Target, a YhcH/YjgK/YiaL family protein from Hymenobacteraceae: MILDKLANAHRYTCLHPLFEQAFQYLQETDLATEPNGVHEINGKQLFAIVSEGKGVSKQEAKLEVHRKYIDIQFVISGTDHMGWKDLAMCSVPNDPYTEERDAAFFPDKTDNWFNVPAGSFTIFYPDDAHAAMITEEVVRKVVLKIAVK

Starting antibody Fv, numbered sequentially along each chain: VH: EVQLQESGPSLVKPSQTLSLTCSVTGDSPRRYSVSWIRKFPGNKLEYMGYINFFDIVKYHPSLKSRISITRDTSKNQYYLQLNSVTTEDTATYYCARAFKGYWGQGTSVTVSS VL: DIVLTQSPATLSVTPGDSVSLSCRASQSVGNVLHWYQQKSHESPRLLIKYVTKLGSGIPSRFSGSGSGTDFTLSINSVETEDFGMYFCQQTSMGPSTFGGGTKLEIK

Backbone model:
């Protein structure tokens, strides 16, 4: 997994053919006024989910993984409290993977928690189990979905 | 509502620096994503660069050695500097908010001896 | 740089006609293509962003289609207020670029 500021995005554009386009969307779009919802950037290969709202408690937090997509999660305003665990260290999922949602959920707990402030992003690959929106404040964020292949 | 207006000299001599100001009115001072675009004689548009909400700046590669884009959030103003101008820099210069359709009226700049 | 080629350069029509304007990219830009209108003595106005999303206050007679390298702006039943210049812009990768424009004029 990666955590960095948007100003440092150039460090990571070599990691995937679509990352340059993904970071250019974050850098050039007036995200303060981008409507909530799904925005296709390169069809189903690269799209953005813009959202604003409150999260859940740490007790309600669930680790999740995705198989079809890499996540770039960028915080526009507020602070997102996120958790991470290596998928190899997770047990059997208690909510198994489905194609429709591209997610599985795990009962496992993690000791790896961190704050993602406005102007910063995380990158989660398919083997990065993660929890996000562990917060009582309103957070506005973008989740970019980048096709693995 | 929200309005952008360019200001600066209409005539600049070759080898000098062109300095333009974009003033944003009709909203409280805050950080926007603002782009600079110029239109050459013959209706060709060139995207010069931008400064975004987080103070990240990006320039067109052909200009990056001589262009500077900055802002003063307290004044709600955005600045373009273009060093070492030539007659080929003669154009109408616009500031714009990315993807919002808010463009300034443009300011015509002639580079001539 | 990604080159955008607009065709035709000029399109002469009568109000009420339906028209299509072409924008072709030198390489794929995905869905990251935008359309602008510029009337005489006015600043450009955003018509469509991301190929198909109408800008605020844009009439539904304007529509966009395409993906990758081939894009079309369509105007269903041209009105007298629609005459002017039309530009496409890509913001997909590298420096943003504009097409050369299509002039829509009264026949």
């Amino acid at each position: 997994m990666i955590l960095d500021k948007l100003a440092n995005a150039h460090r990571y554009t070599c990691l995937h053919p679509l990352f340059e386009q993904a970071f250019q969307y974050l850098q050039e779009t007036d995200l303060a006024t981008e409507p909530n919802g799904v925005h296709e950037i390169n069809g189903k290969q690269l799209f953005a989910i813009v959202s604003e709202g409150k999260g859940v408690s740490k007790q309600e937090a669930k680790l999740e993984v995705h198989r079809k997509y890499i996540d770039i999660q960028f915080v526009i305003s507020g602070t997102d409290h996120m958790g991470w665990k290596d998928l190899a260290m997770c047990s059997v999922p208690n909510d198994p993977y489905t194609e429709e949602r591209d997610a599985a959920f795990f009962p496992d707990k993690t000791d790896n928690w961190f704050n993602v402030p406005a102007g910063s992003f995380t990158i989660f690959y398919p083997d990065d189990a993660h929890a996000a929106m562990i917060t009582e404040e309103v957070v506005r964020k973008v989740v970019l979905k980048i096709a693995v292949k | 509502e929200v309005q952008l207006q360019e200001s600066g000299p209409s005539l600049v001599k070759p080898s000098q620096t062109l300095s333009l100001t974009c003033s944003v009115t009709g909203d409280s001072p805050r950080r926007y994503s603002v782009s600079w675009i110029r239109k050459f004689p013959g209706n060709k548009l060139e995207y010069m660069g931008y400064i975004n909400f987080f103070d990240i700046v990006k320039y067109h590669p052909s200009l990056k050695s001589r262009i500077s884009i900055t802002r003063d959030t307290s004044k709600n103003q955005y600045y373009l500097q273009l060093n070492s101008v030539t007659t080929e820099d003669t154009a109408t210069y616009y500031c714009a908010r990315a993807f919002k359709g808010y463009w300034g009226q443009g300011t015509s700049v002639t580079v001539s001896s | 740089d990604i080159v955008l080629t607009q065709s035709p350069a000029t399109l002469s029509v009568t109000p009420g006609d339906s028209v299509s304007l072409s924008c072709r990219a030198s390489q794929s830009v995905g869905n990251v293509l935008h359309w602008y209108q510029q009337k005489s003595h006015e600043s450009p106005r955003l018509l469509i962003k991301y190929v198909t999303k109408l800008g605020s206050g844009i009439p539904s007679r304007f529509s966009g289609s395409g993906s990758g390298t081939d894009f079309t702006l369509s105007i269903n039943s041209v009105e007298t207020e629609d005459f002017g210049m039309y530009f496409c812009q890509q913001t997909s990768m590298g420096p943003s670029t504009f097409g050369g424009g299509t002039k829509l004029e009264i026949k």

All structures and effects on binding described here were computed, and none has been tested by experiment.

## Heavy Tyr32Lys

Heavy Tyr32, in CDR-H1, had no steady contact with the target. Changing it to lysine likely gave a poorer binder than the parent sequence (the best design so far, here the starting one). The variant could not be placed on the target with confidence. No lost contact explained this, though the ring may have supported its own loop.

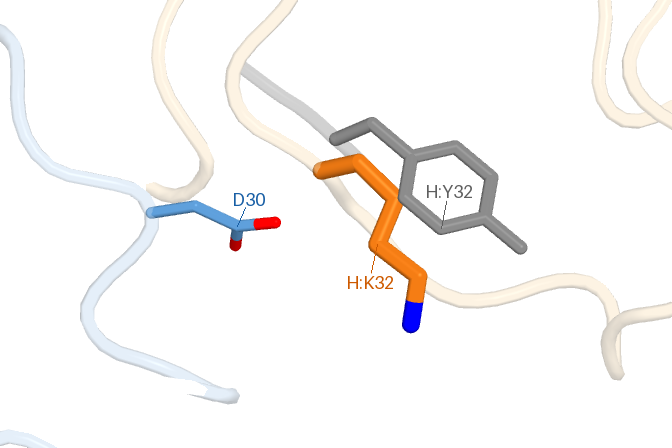
Heavy Tyr32Lys near target Asp30, with the old side chain in gray, the new one in orange and target residues in blue. Here and below, any dashes link polar atoms that lie close in one sampled model; the description keeps to bonds found in a majority of the models.

## Heavy Phe99Arg

Heavy Phe99, in CDR-H3, rested against target Glu28 and Thr29, where a helix ends. Relative to the parent sequence, arginine here made a much poorer predicted binder, with no reliable pose. Despite the nearby acid, a flexible, charged side chain apparently could not replace the flat nonpolar ring.

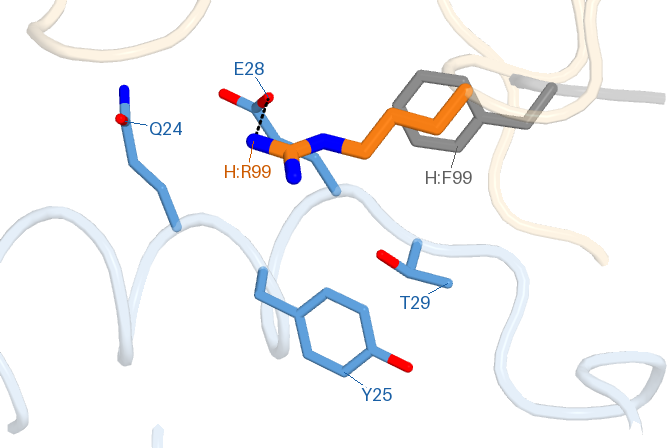
Heavy Phe99Arg with target Gln24, Tyr25, Glu28 and Thr29.

## Heavy Lys58Leu

Heavy Lys58, in CDR-H2, made no lasting contact with the target. Versus the parent sequence, the leucine variant was probably far weaker, and its position on the target was uncertain. Direct contacts did not account for this, but the lysine may have offered a longer-range attraction to target Glu28.

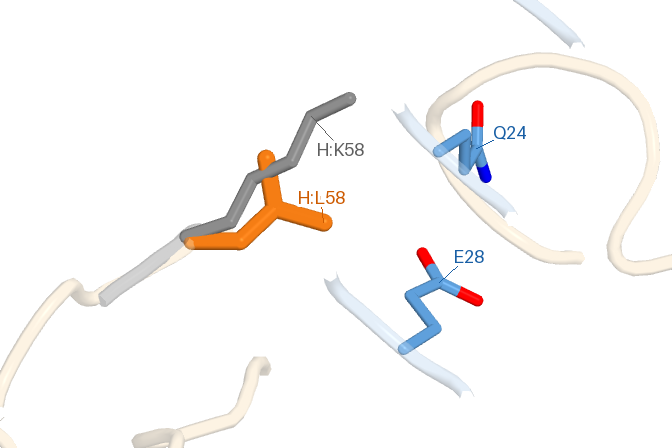
Heavy Lys58Leu laid onto the parent's pose, with target Gln24 and Glu28.

## Heavy Lys100Glu

Heavy Lys100, in CDR-H3, lay against target Thr33 and hydrogen-bonded to it. In the glutamate variant, predicted recognition of the target was far poorer than in the parent sequence. No convincing complex emerged, plausibly because the edit put a negative charge beside the acidic loop carrying target Asp30.

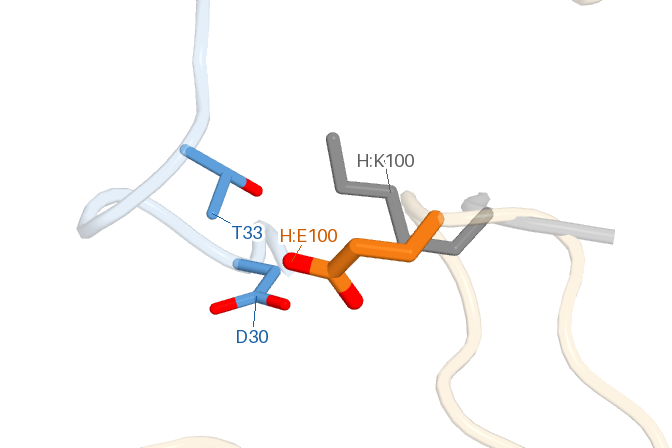
Heavy Lys100Glu laid onto the parent's pose, with target Asp30 and Thr33.

## Light Val32His

Light Val32, in CDR-L1, touched target Gln21 on the helix and Ile41 on a strand. The computed effect of histidine here was strongly unfavorable, and the binding arrangement was unresolved. A rigid, polar ring may have fitted poorly against the isoleucine.

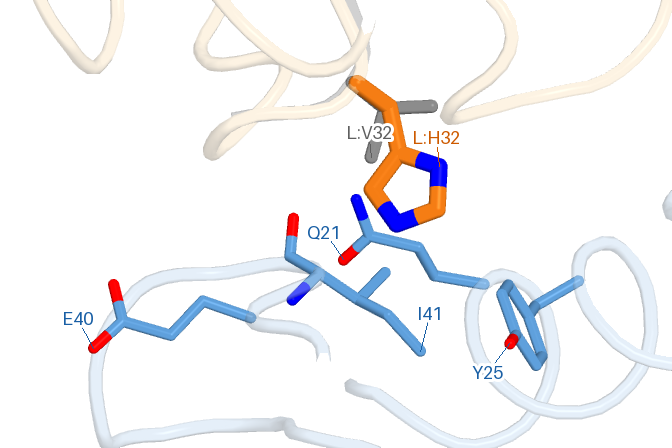
Light Val32His laid onto the parent's pose, with target Gln21, Tyr25, Glu40 and Ile41.

## Heavy Phe54Val

Heavy Phe54, in CDR-H2, covered a nonpolar patch formed by target Phe74, Ala118 and Gly119. Valine in its place likely gave a much poorer binder than the parent sequence, without a dependable pose. Although hydrophobic, valine was probably too short to span the patch.

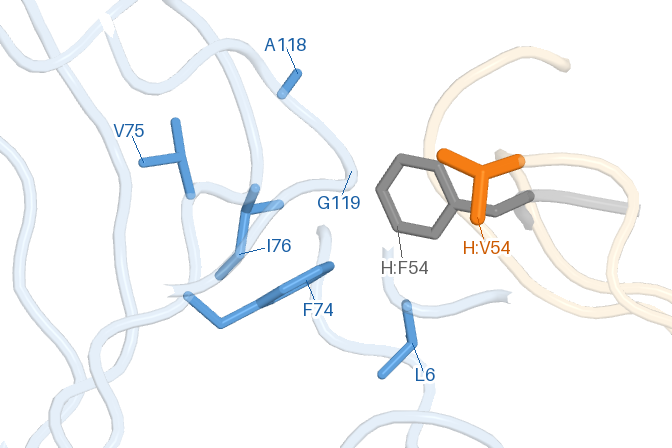
Heavy Phe54Val with target Leu6, Phe74, Val75, Ile76, Ala118 and Gly119.

## Heavy Phe99Leu

This edit put leucine in place of the CDR-H3 ring that met target Glu28 and Thr29. Relative to the parent sequence, it made a poorer predicted binder, again with an uncertain pose. The penalty was smaller than with arginine, suggesting that nonpolar character helped but that the ring's size or shape mattered too.

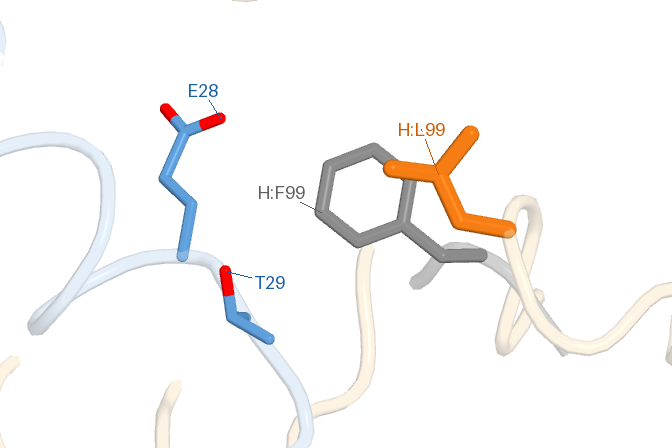
Heavy Phe99Leu with target Glu28 and Thr29.

## Light Gly30Glu

Light Gly30, in CDR-L1, only grazed target Ile41 and Asn42. Versus the parent sequence, the glutamate variant was probably much weaker, and it had no well-defined position on the target. A charged side chain may have crowded the target strand, or the loop may have needed glycine's backbone freedom.

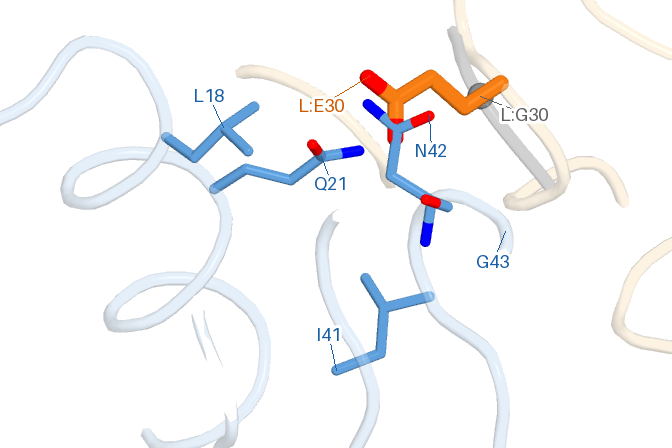
Light Gly30Glu laid onto the parent's pose, with target Leu18, Gln21, Ile41, Asn42 and Gly43.

## Heavy Arg97Leu

Heavy Arg97, in CDR-H3, formed a salt bridge with target Asp30. In the leucine variant, predicted recognition fell far below that of the parent sequence, and no trustworthy complex was obtained. Leucine could not pair with the carboxylate, which probably left the target's charge poorly compensated.

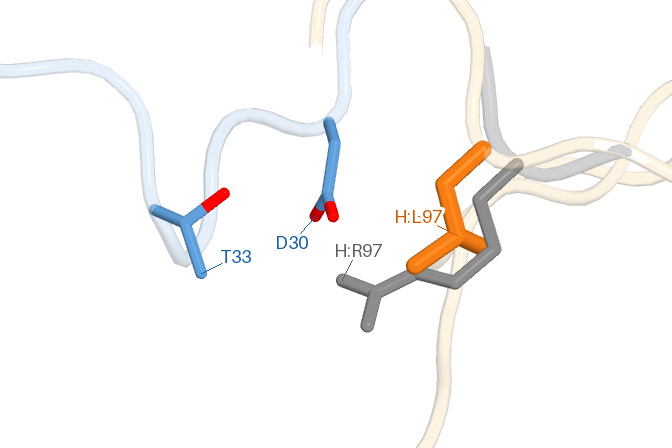
Heavy Arg97Leu with target Asp30 and Thr33.

## Light Val32Met

This edit replaced the CDR-L1 valine lying against target Gln21 and Ile41 with methionine. Its computed effect on binding was favorable, and the variant became the parent sequence.

Light Met32 kept the contact with target Ile41 but not Gln21, and the interface shifted around it. Light Asn31 now packed against Ile41 too, heavy Tyr47 hydrogen-bonded to target Glu28, and light Tyr50 traded its packing against target Tyr25 for a hydrogen bond to Glu34. Hydrogen bonds from heavy Lys100 to target Thr33 and from the light Thr91 backbone to target Gln24 disappeared. Flexible, nonpolar methionine may have adapted to Ile41 in a way histidine could not, though the gain could also have come from the wider rearrangement.

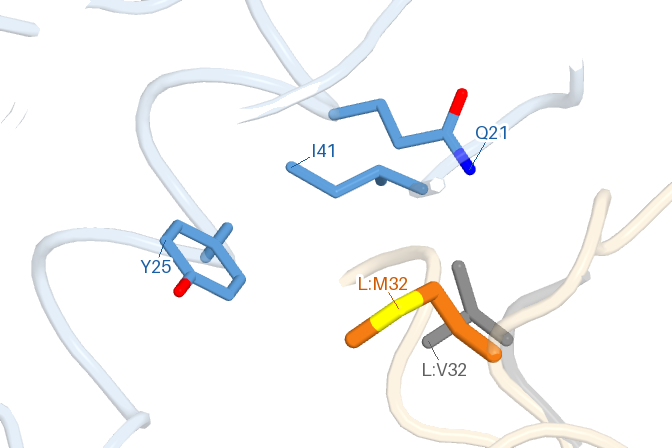
Light Val32Met with target Gln21, Tyr25 and Ile41.

## Heavy Ser33Thr

Heavy Ser33, in CDR-H1, sat against target Asp30. Threonine here likely gave a better binder than the parent sequence, and it was carried forward with light Met32.

Heavy Thr33 kept the Asp30 contact and added a hydrogen bond to the backbone of target Thr29, while light Ser96 gained one to target Glu28. The extra methyl group may have held the hydroxyl in a better orientation toward the target loop.

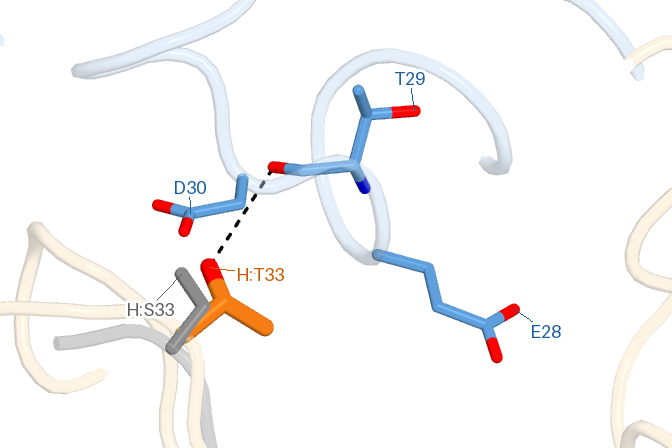
Heavy Ser33Thr with target Glu28, Thr29 and Asp30.

## Light Asn31Pro

Light Asn31, in CDR-L1, lay along target Glu40 and Ile41, with a backbone-to-backbone hydrogen bond to Ile41 and another bond to the Gly43 backbone. Relative to the parent sequence, proline made a far poorer predicted binder and was not kept.

Light Pro31 touched target Gln21, Ile41 and Asn42 but made neither hydrogen bond. Heavy Tyr32, Thr33 and Arg97 picked up contacts, while heavy Tyr47, Tyr50 and Phe99 lost theirs with target Glu28, Gln27 and Thr29, respectively. Proline lacks both a backbone NH and a polar side chain, so the likely cause was lost bonding to the target strand, which packing did not replace.

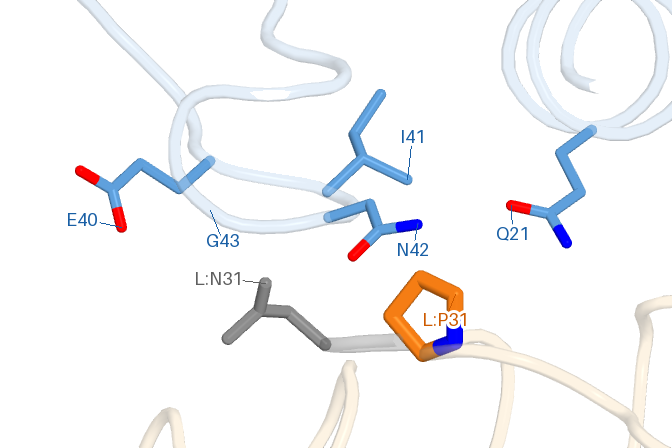
Light Asn31Pro with target Gln21, Glu40, Ile41, Asn42 and Gly43.

## Heavy Phe53Ile

Heavy Phe53, in CDR-H2, leaned on target Ala32. Versus the parent sequence, the isoleucine variant was probably the stronger binder, and it became the new parent.

Heavy Ile53 only brushed target Asp30, Ala32 and Ile76. Elsewhere, heavy Lys100 regained its hydrogen bond to target Thr33, and light Lys53 formed one to the target Val38 backbone. The isoleucine's own contacts did not explain the gain; less bulk may have let the Fv settle better.

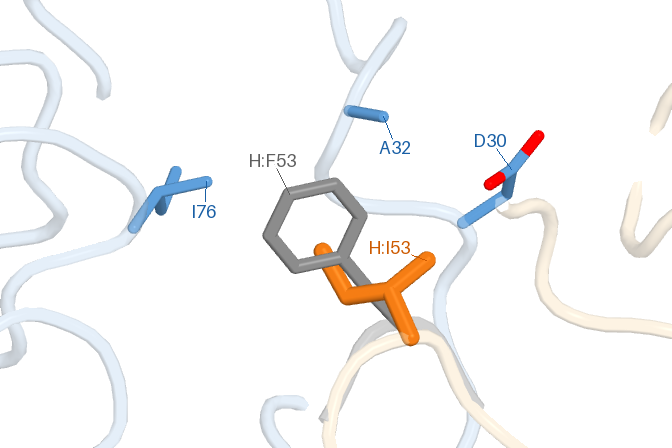
Heavy Phe53Ile with target Asp30, Ala32 and Ile76.

## Heavy Phe54Asp

In this parent, heavy Phe54 contacted target Ile76 as well as Phe74, Ala118 and Gly119. With aspartate there, predicted recognition was far poorer, no credible pose emerged, and the edit was dropped. Taken with the valine result, this suggested that the patch needed a large nonpolar side chain.

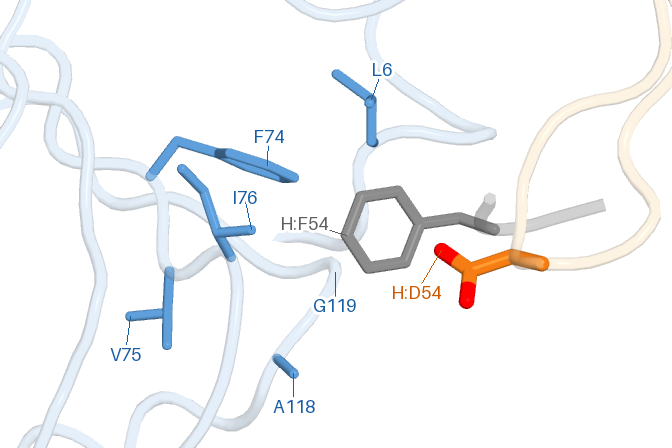
Heavy Phe54Asp laid onto the parent's pose, with target Leu6, Phe74, Val75, Ile76, Ala118 and Gly119.

## The resulting design and the target's preferences

The best design combined light Val32Met with heavy Ser33Thr/Phe53Ile. It was predicted to bind far better than the starting Fv, with a confidently modeled interface.

Final sequence: VH: EVQLQESGPSLVKPSQTLSLTCSVTGDSPRRYTVSWIRKFPGNKLEYMGYINIFDIVKYHPSLKSRISITRDTSKNQYYLQLNSVTTEDTATYYCARAFKGYWGQGTSVTVSS VL: DIVLTQSPATLSVTPGDSVSLSCRASQSVGNMLHWYQQKSHESPRLLIKYVTKLGSGIPSRFSGSGSGTDFTLSINSVETEDFGMYFCQQTSMGPSTFGGGTKLEIK

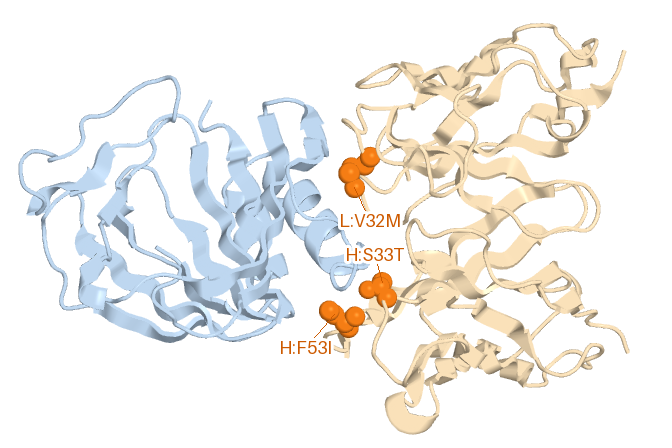
The final complex, with the target in pale blue, the binder in pale orange and side chains that differ from the start as orange spheres.

On the heavy chain, the predictions favored aromatic rings at position 54, over the target Phe74 patch, and at 99, against target Thr29. Around target Asp30 and Thr33, they favored positive charge at heavy 97 and 100 and threonine at heavy 33. Isoleucine was preferred to phenylalanine at heavy 53.

On the light chain, they favored glycine at 30, asparagine at 31 to bond with the target Ile41 strand, and flexible, nonpolar methionine at 32, which finally touched both target Tyr25 and Ile41. Hydrogen bonds from heavy Tyr47 and light Ser96 to target Glu28 accompanied the gains, but neither position was edited.

The predictions argued against shrinking or charging the rings at heavy 54 and 99, removing the salt bridge to target Asp30, and placing glutamate at heavy 100 or light 30, proline at light 31 or histidine at light 32. They also favored keeping heavy Tyr32 and Lys58, so a residue without steady target contacts was not necessarily free to change.